User: What surface of the FeoA family protein from Vibrionaceae does this nanobody cover?

Target: MFGFFKKNKEKHSQQDQQKTLFGAALHTEHKIKQIRQEDQEMAYFLNTLGCFEGEPVTIVSVLSDTYVISVKDARYSIDSDLAKTVVLY

Starting nanobody: QVQLQESGGGLVQAGGSLRVSCAASGRDSDRATIAWFRQAPGKEREFLAAMNKGGGKAYGDSVRGRFTISRDYAKNSVDLQLDGLRPEDTAVYYCAAFSSTREGGVLVYNDYWGQGTQVTVSS

In silico complex, binder last:
């Protein structure tokens, strides 16, 4: 058995390949990995709604720019800019 | 550091509309996330809507489609337009600011609340 070192094929990317609620599968339970901290005040606010690392989140519907999500058995409508801040596992 | 003043509450008939305004001032008020809540007697405070500094918005499910949050640059306020009002919307409406500061290299979060404005919807 030979180890294969593939490190030299990795691409360096400024775009993190992080999955977010934006464009994520509907009706599937996702797990929140983190909230992006570029807007610390909004991230804090989302935490007060129950959006913490490890919490389940489901997209109930998407219409145009609006994501209806479920967190801790409560539903919220957020726009796509906010959906992009919710990073998933 | 953030000071909030609500206005625009009052008495309105069912089916009517009302606009409540939240004037925010003080240090770091322009970076805060501004949110609207309400509380009816004997009930827990309920989240209605929030807006971040970049204009991103969130709404509670109970008011989705009826209430609209917006920023009024002329008044330097974050407003909540209340449409299709029902008697069960009767409550004190509160503005809140969610802000942060850095103290000794540690991020500290602070919540600021207005005193509320009464909205009463008659049948």
């Amino acid at each position: 058995m030979f180890g294969f070192f593939k490190k030299n094929k990795e691409k360096h990317s400024q775009q993190d390949q992080q999955k977010t609620l934006f464009g994520a599968a509907l009706h599937t339970e996702h797990k929140i990995k983190q909230i992006r901290q570029e807007d610390q005040e909004m991230a804090y606010f989302l935490n007060t709604l129950g959006c913490f690392e490890g919490e389940p989140v489901t997209i109930v519907s998407v219409l145009s720019d609006t994501y209806v999500i479920s967190v801790k058995d409560a539903r919220y409508s957020i726009d796509s800019d906010l959906a992009k801040t919710v990073v998933l596992y | 550091q953030v000071q909030l003043q609500e206005s625009g509450g009052g008495l309105v008939q069912a089916g009517g509309s009302l606009r409540v305004s939240c004037a925010a001032s003080g240090r770091d008020s322009d970076r805060a996330t501004i949110a609207w809540f309400r509380q009816a007697p004997g009930k827990e405070r309920e989240f209605l809507a929030a807006m971040n500094k970049g204009g991103g918005k969130a709404y509670g499910d109970s008011v989705r489609g009826r209430f609209t949050i917006s920023r009024d640059y002329a008044k330097n306020s974050v407003d909540l337009q209340l449409d299709g009002l029902r008697p069960e919307d009767t409550a004190v409406y509160y503005c809140a600011a969610f802000s942060s500061t850095r103290e000794g290299g540690v991020l500290v979060y602070n919540d600021y609340w207005g005193q509320g404005t009464q909205v009463t919807v008659s049948s």

Expert: It covers a helix, a neighbouring strand and an acidic rim. All structures here are predicted, and effects on binding are judged from those models rather than measured. Numbering runs sequentially along each chain, with no antibody scheme.

The target's helix presents E41, M42, Y44 and F45. Binder T33, A35, F47, A50 and F98 surround target F45, while CDR3 lies against target Y44. Binder K57, Y59 and D61 form backbone hydrogen bonds with D79, S77 and R75 along the target's strand, and binder N52 and K53 meet target D39 on the rim.

User: Is predicted binding preserved, improved or reduced following A50V/F98V/S100K/D111V?

Expert: Greatly reduced, and the mutant cannot be placed reliably. In the starting design, A50 in CDR2 touches target F45. In CDR3, F98 rests against target Y44 and F45, S100 hydrogen-bonds to target E41, and D111 to target Y44. The edits remove a ring and replace both hydrogen-bonding side chains, but their effects cannot be separated.

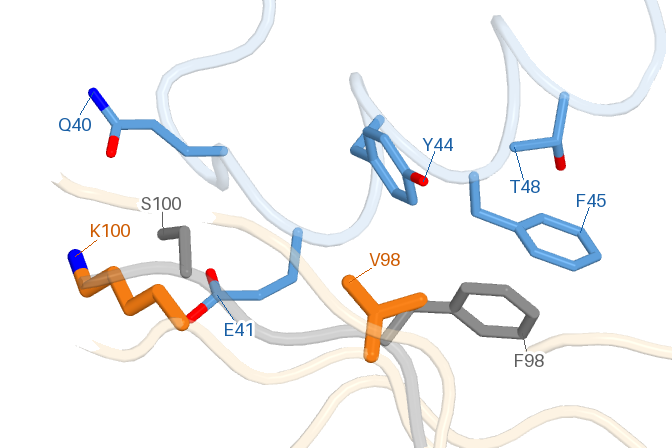
F98V and S100K near target E41, Y44 and F45, with old side chains gray, new ones orange and target residues blue. Only one of the repeated predictions is pictured each time, with dashes for its possible hydrogen bonds; the text counts only contacts that most of the models share.

User: Is F98Y predicted to bind more tightly than the incumbent, our best design so far?

Expert: Yes, more tightly, and it becomes the incumbent. Tyrosine keeps the ring against target Y44 and F45 and adds a hydroxyl. The partners are unchanged, so the contacts do not explain the gain.

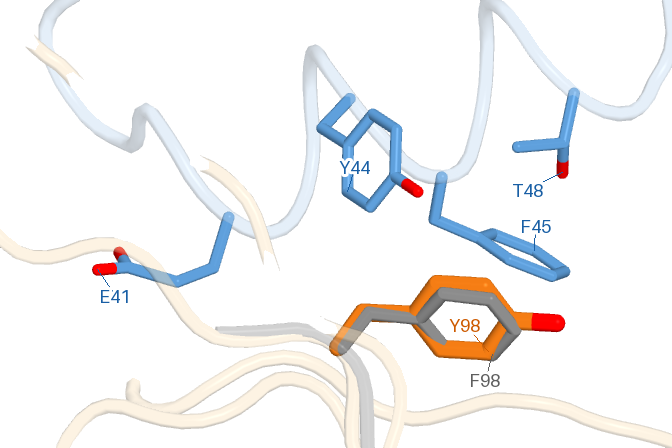
F98Y beside target Y44, F45 and T48.

User: Does G56R bring about stronger predicted binding?

Expert: No, it weakens sharply. This CDR2 glycine only grazes target D79 and L82, whereas arginine lies against target D81 and L82. It forms no salt bridge despite the nearby acids, so perhaps its bulk goes uncompensated in this setting.

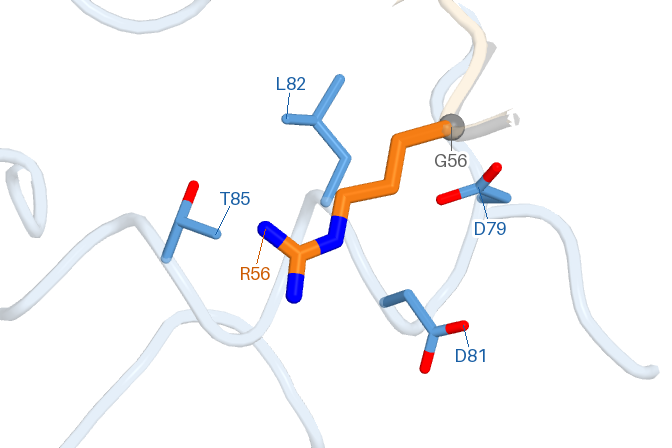
G56R near target D79, D81 and L82.

User: Is S99E expected to bind worse?

Expert: Yes, far worse. Both serine and glutamate at this CDR3 position just brush target E41. Binder S100 gains a backbone hydrogen bond to that residue, but an extra negative charge near an acid plausibly costs more.

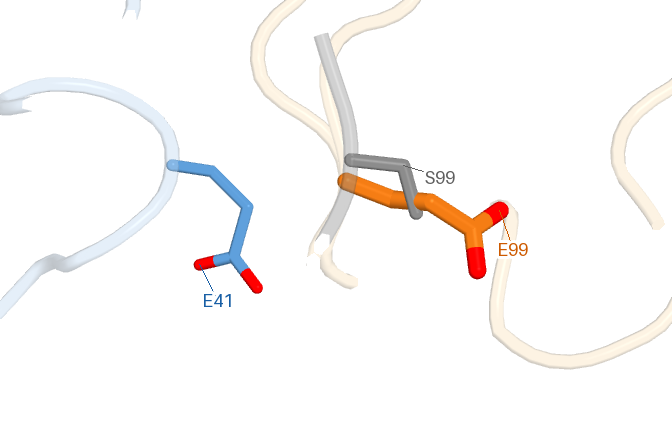
S99E near target E41.

User: Is Y98G worse at binding than the incumbent in the models?

Expert: Yes, much worse, with no dependable binding mode. Glycine removes the whole side chain that meets target Y44 and F45. Since this is the only edit, it suggests that the ring is an anchor.

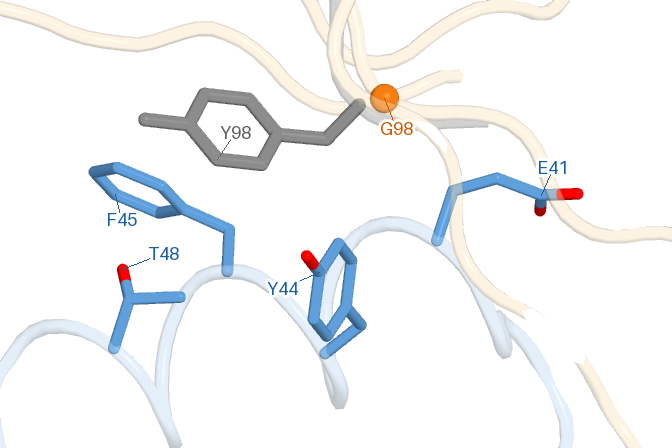
Y98G laid onto the earlier pose, by target Y44 and F45.

User: Rate the predicted effect of N52Q/K53H/L107Y/Y109T: helps, hurts or neutral?

Expert: It hurts badly, leaving the pose uncertain. In the incumbent's CDR2, N52 hydrogen-bonds to target D39 and touches M42, while K53 forms a salt bridge with target E41. In CDR3, L107 and Y109 meet target Q40, and Y109 also meets target Y44. Losing a positive charge and reshaping both loops could all contribute.

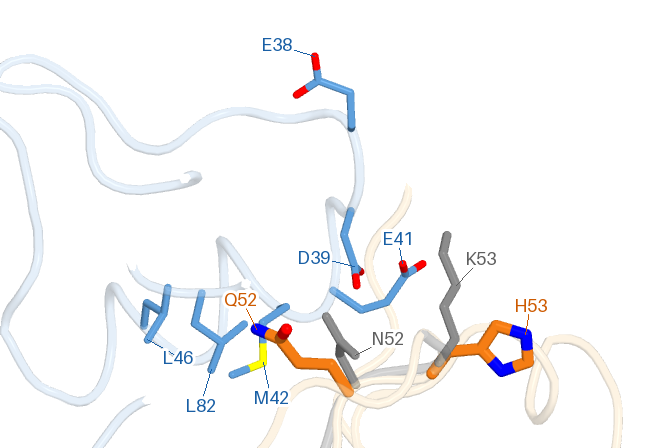
N52Q and K53H laid onto the earlier pose, near target D39, E41 and M42.

User: What happens to predicted binding with R31H/G55A/Y59R/Y109W?

Expert: It is greatly reduced. Position 31 in CDR1 and position 55 in CDR2 stay marginal, and R59 keeps the backbone bond to target S77. W109 adds target E41 to its contacts with Q40 and Y44. However, framework R64 loses its hold on target V68 and S77, possibly because the new arginine repels it. No single edit can be blamed.

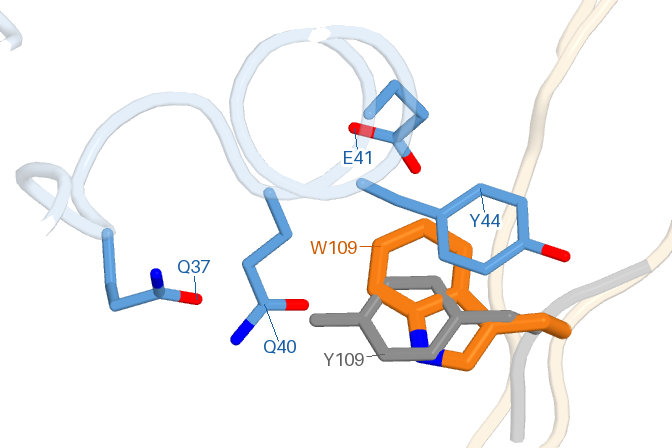
Y109W among target Q40, E41 and Y44.

User: Does G54R bind more tightly in the prediction?

Expert: No, about as tightly, so the incumbent stays. Neither glycine nor arginine at this CDR2 position makes lasting contact with the target, so the added charge apparently goes unused.

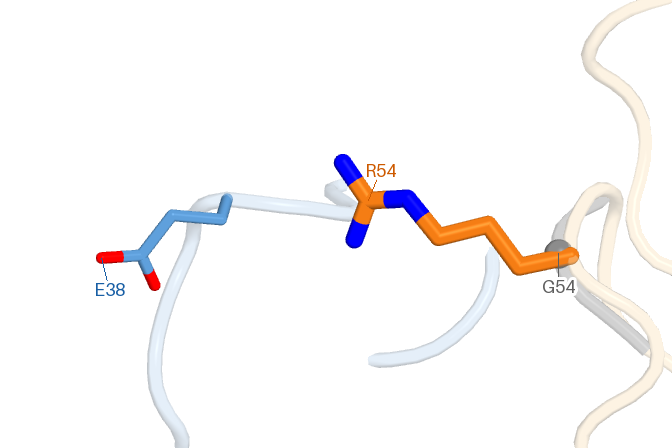
G54R near target E38.

User: Does G55N/G56S/Y98S/R102Y strengthen modelled binding?

Expert: No, it weakens greatly, and no reliable complex emerges. The two CDR2 glycines and R102 in CDR3 have only glancing contacts, whereas Y98 sits against target Y44 and F45. Given Y98G, the lost ring is a likely cause, though the other edits may contribute.

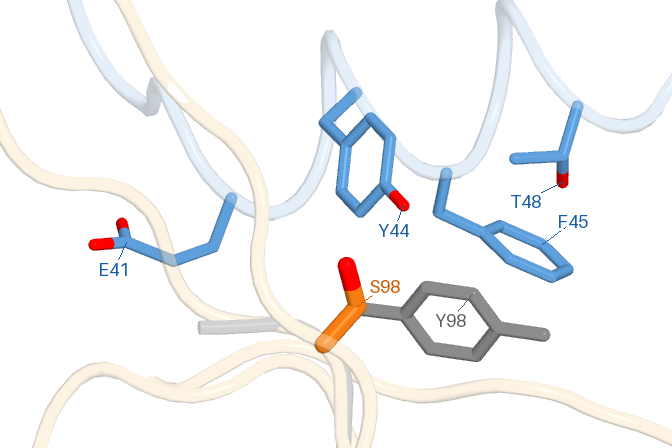
Y98S laid onto the earlier pose, by target Y44 and F45.

User: Is Y98R expected to bind worse?

Expert: Yes, far worse, again without a trustworthy pose. Arginine is large, but it is also flexible and charged. Target Y44 and F45 seem to need a ring here, which bulk alone cannot replace.

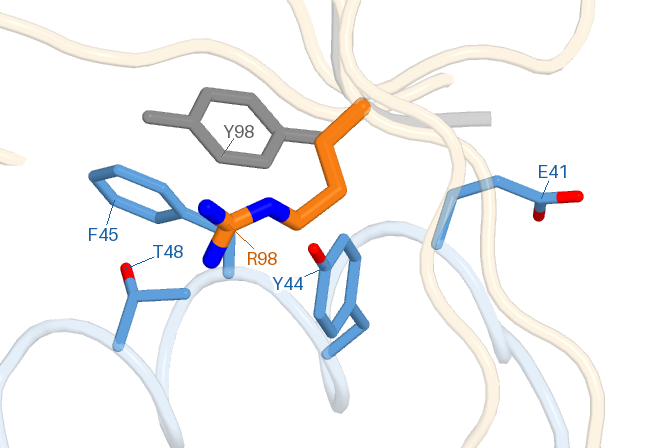
Y98R laid onto the earlier pose, by target Y44, F45 and T48.

User: Is N52S a worse binder than the incumbent, as modelled?

Expert: No, it's better, and it takes over, carrying F98Y with it. Serine keeps the contact with target M42 but loses asparagine's hydrogen bond to target D39. A shorter side chain may let CDR2 settle more comfortably, though the contacts alone do not show why.

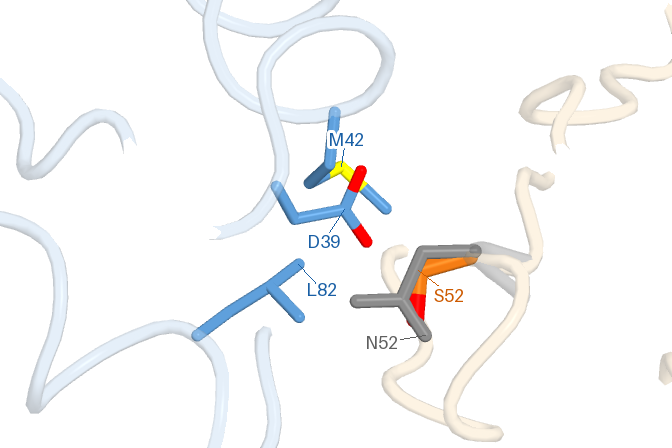
N52S beside target D39 and M42.

User: On this background, is G54R predicted to help, hurt or be neutral?

Expert: Neutral, and it is not kept. Glycine skims target D39, while arginine now touches target E38 and hydrogen-bonds to its backbone. A new contact on an exposed loop may gain little over contact with water.

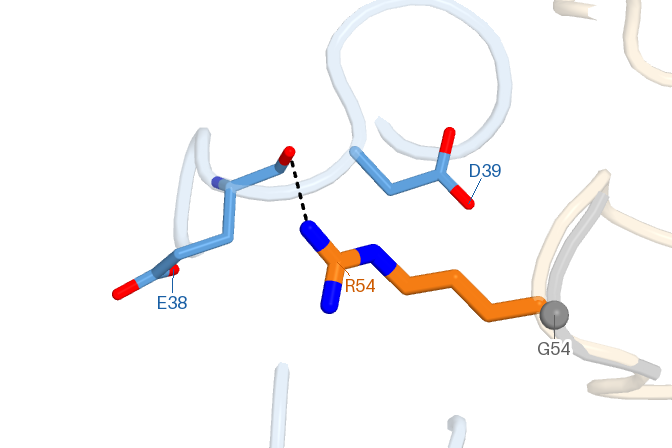
G54R near target E38 and D39.

User: Is predicted binding preserved, improved or reduced by R31D/A50V/K53R/K57T?

Expert: Heavily reduced, despite several new contacts. V50 reaches target M42 as well as F45, R53 forms a salt bridge with target E41, and T57 adds a hydrogen bond to target D79. But D31 loses a faint contact with target E41, and T33 in CDR1 loses its contacts with target E41 and F45 and its bond to the M42 backbone. Valine may crowd T33, and the binder becomes less positive against an acidic surface, but neither cause is isolated.

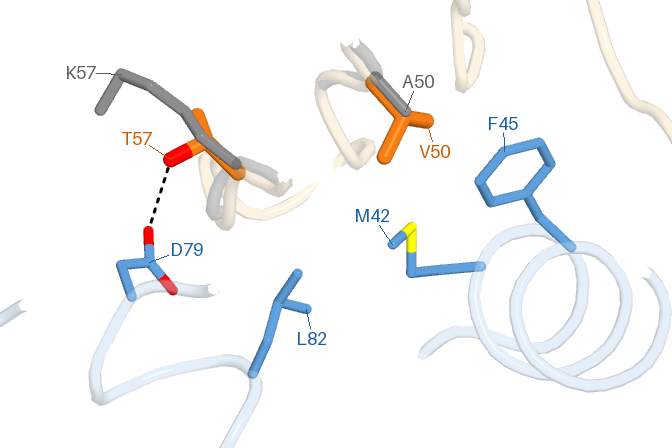
K57T and A50V near target M42, F45 and D79.

User: With S52 in place, is G56R expected to bind more tightly than the incumbent?

Expert: No, about as tightly, so it is set aside. Where glycine makes only faint contacts, arginine now forms a salt bridge with target D39, bonds to the backbone of target D81 and lies along L82 and T85. Binder S52 also bonds to target D39, while binder K53 loses contact with it. The same edit is costly alongside N52, which suggests that serine frees room or access to that acid.

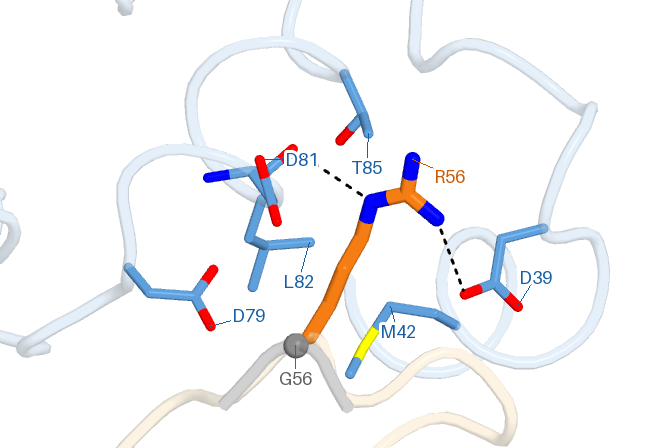
G56R among target D39, D81, L82 and T85.

User: Does S52G bring stronger predicted binding?

Expert: No, it roughly matches the incumbent, which stays. Glycine loosens the contact with target M42. Elsewhere, binder K57 gains a salt bridge with target D79, while binder Y98 and L107 lose target T48 and Q40. Smallness seems to matter more at position 52 than the hydroxyl does.

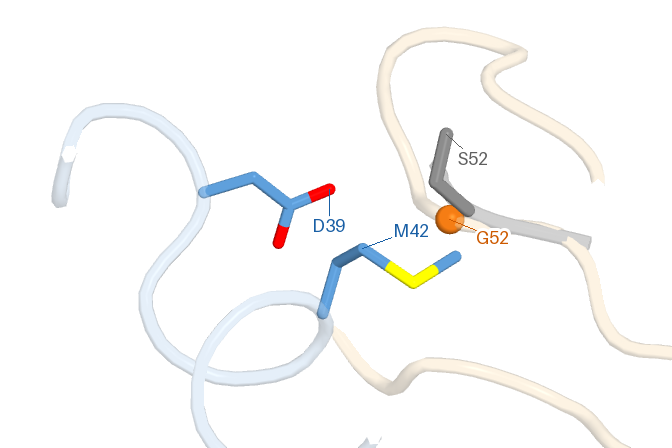
S52G beside target D39 and M42.

User: Is S100E going to bind worse, by prediction?

Expert: Yes, far worse. Serine's hydrogen bond to target E41 gives way to two negative charges close together. Binder D111 also loses its hydrogen bond to target Y44, and binder Y98 and L107 lose contacts, suggesting that repulsion unsettles CDR3.

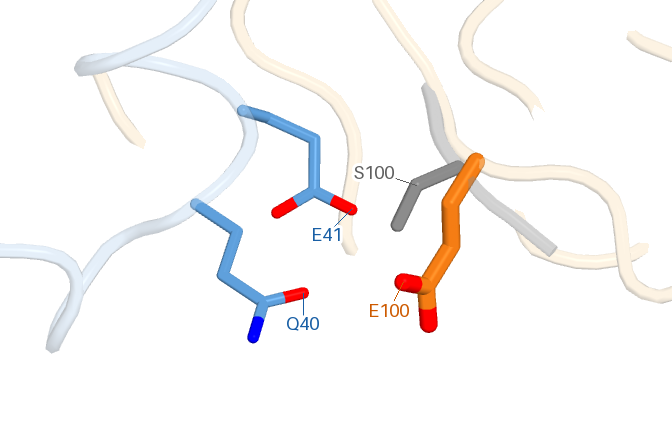
S100E near target Q40 and E41.

User: Is T33H/S100R/R102I/D111N modelled as worse than the incumbent?

Expert: Yes, much worse, with no convincing placement. Binder T33 fits against target E41, M42 and F45, where histidine may be too large. The incumbent's S100 and D111 bond to target E41 and Y44, while its R102 is peripheral. With all of them changed, the cause remains open.

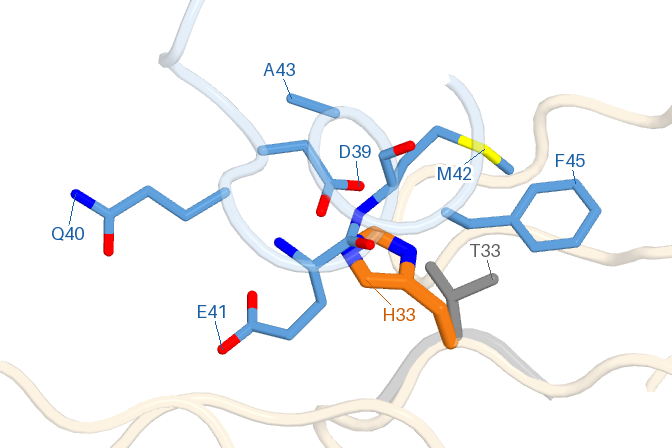
T33H laid onto the earlier pose, among target E41, M42 and F45.

User: How does R31T rate in the models: helps, hurts or neutral?

Expert: Neutral, so the incumbent stands. Arginine and threonine both merely brush target E41, although binder S100 gains some contact with it. This CDR1 charge appears dispensable.

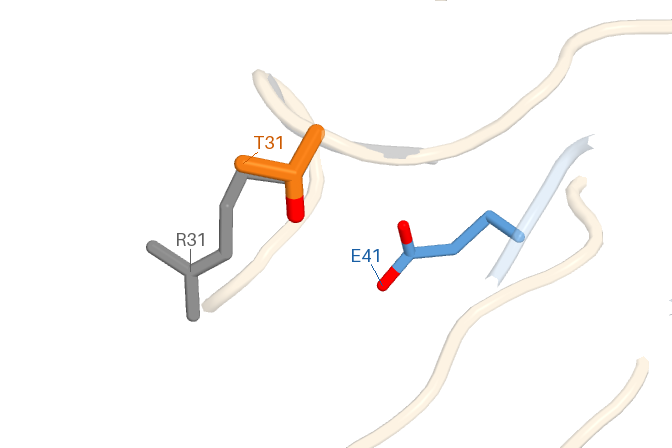
R31T near target E41.

User: Is predicted binding preserved, improved or reduced following R31T/G54R/G56R/A58V?

Expert: Improved, and the mutant becomes the incumbent. T31 stays marginal. R54 bonds to the backbone of target E38, and R56 forms its salt bridge with target D39 and reaches D81, L82 and T85. In CDR2, A58 only skims the surface, whereas V58 nestles against target M42, F45, Y76, I78 and L82, a greasy patch between helix and strand. Binder K53, R64 and Y98 each give up a contact.

The other three edits are each neutral alone on this background, so better filling by valine is an attractive explanation. A58V is never tested alone, however, and the gain belongs to the combination.

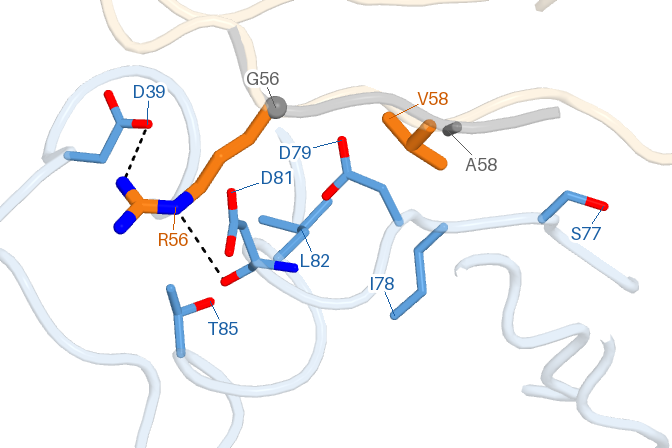
G56R and A58V near target D39, I78, D81 and L82.

User: Which design is best overall?

Expert: The one carrying R31T/N52S/G54R/G56R/A58V/F98Y. It is predicted to bind far better than the start, and its interface is modelled with confidence.

Final nanobody: QVQLQESGGGLVQAGGSLRVSCAASGRDSDTATIAWFRQAPGKEREFLAAMSKRGRKVYGDSVRGRFTISRDYAKNSVDLQLDGLRPEDTAVYYCAAYSSTREGGVLVYNDYWGQGTQVTVSS

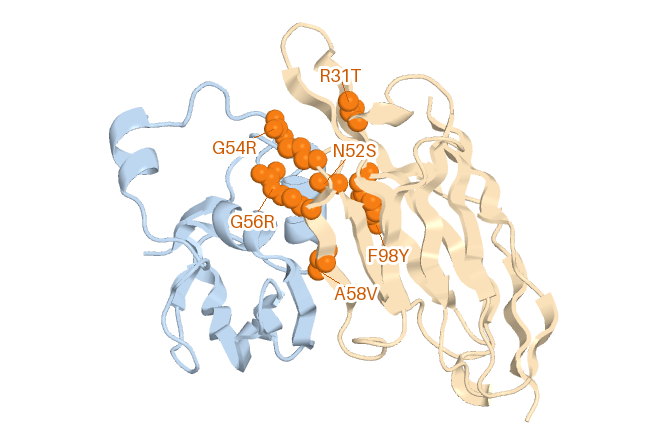
The whole final complex, with the target pale blue, the binder pale orange and side chains that differ from the start as orange spheres.

User: What does this target want from a binder?

Expert: The predictions favor an aromatic ring at binder position 98 against target Y44 and F45, with tyrosine ahead of phenylalanine. The best design surrounds target F45 with small residues at 33, 35 and 50, phenylalanines at 37 and 47, and valine at 58. It also keeps backbone bonds from 57, 59 and 61 to the target's strand, and hydrogen bonds from S100 to target E41 and from D111 to target Y44.

On the acidic rim, the models favor a small residue at binder position 52. With serine there, arginines at 54 and 56 fit, though neither helps alone, while position 31 accepts arginine or threonine. The predictions argue against losing the ring at 98, placing glutamate at 99 or 100 near target E41, and pairing R56 with N52.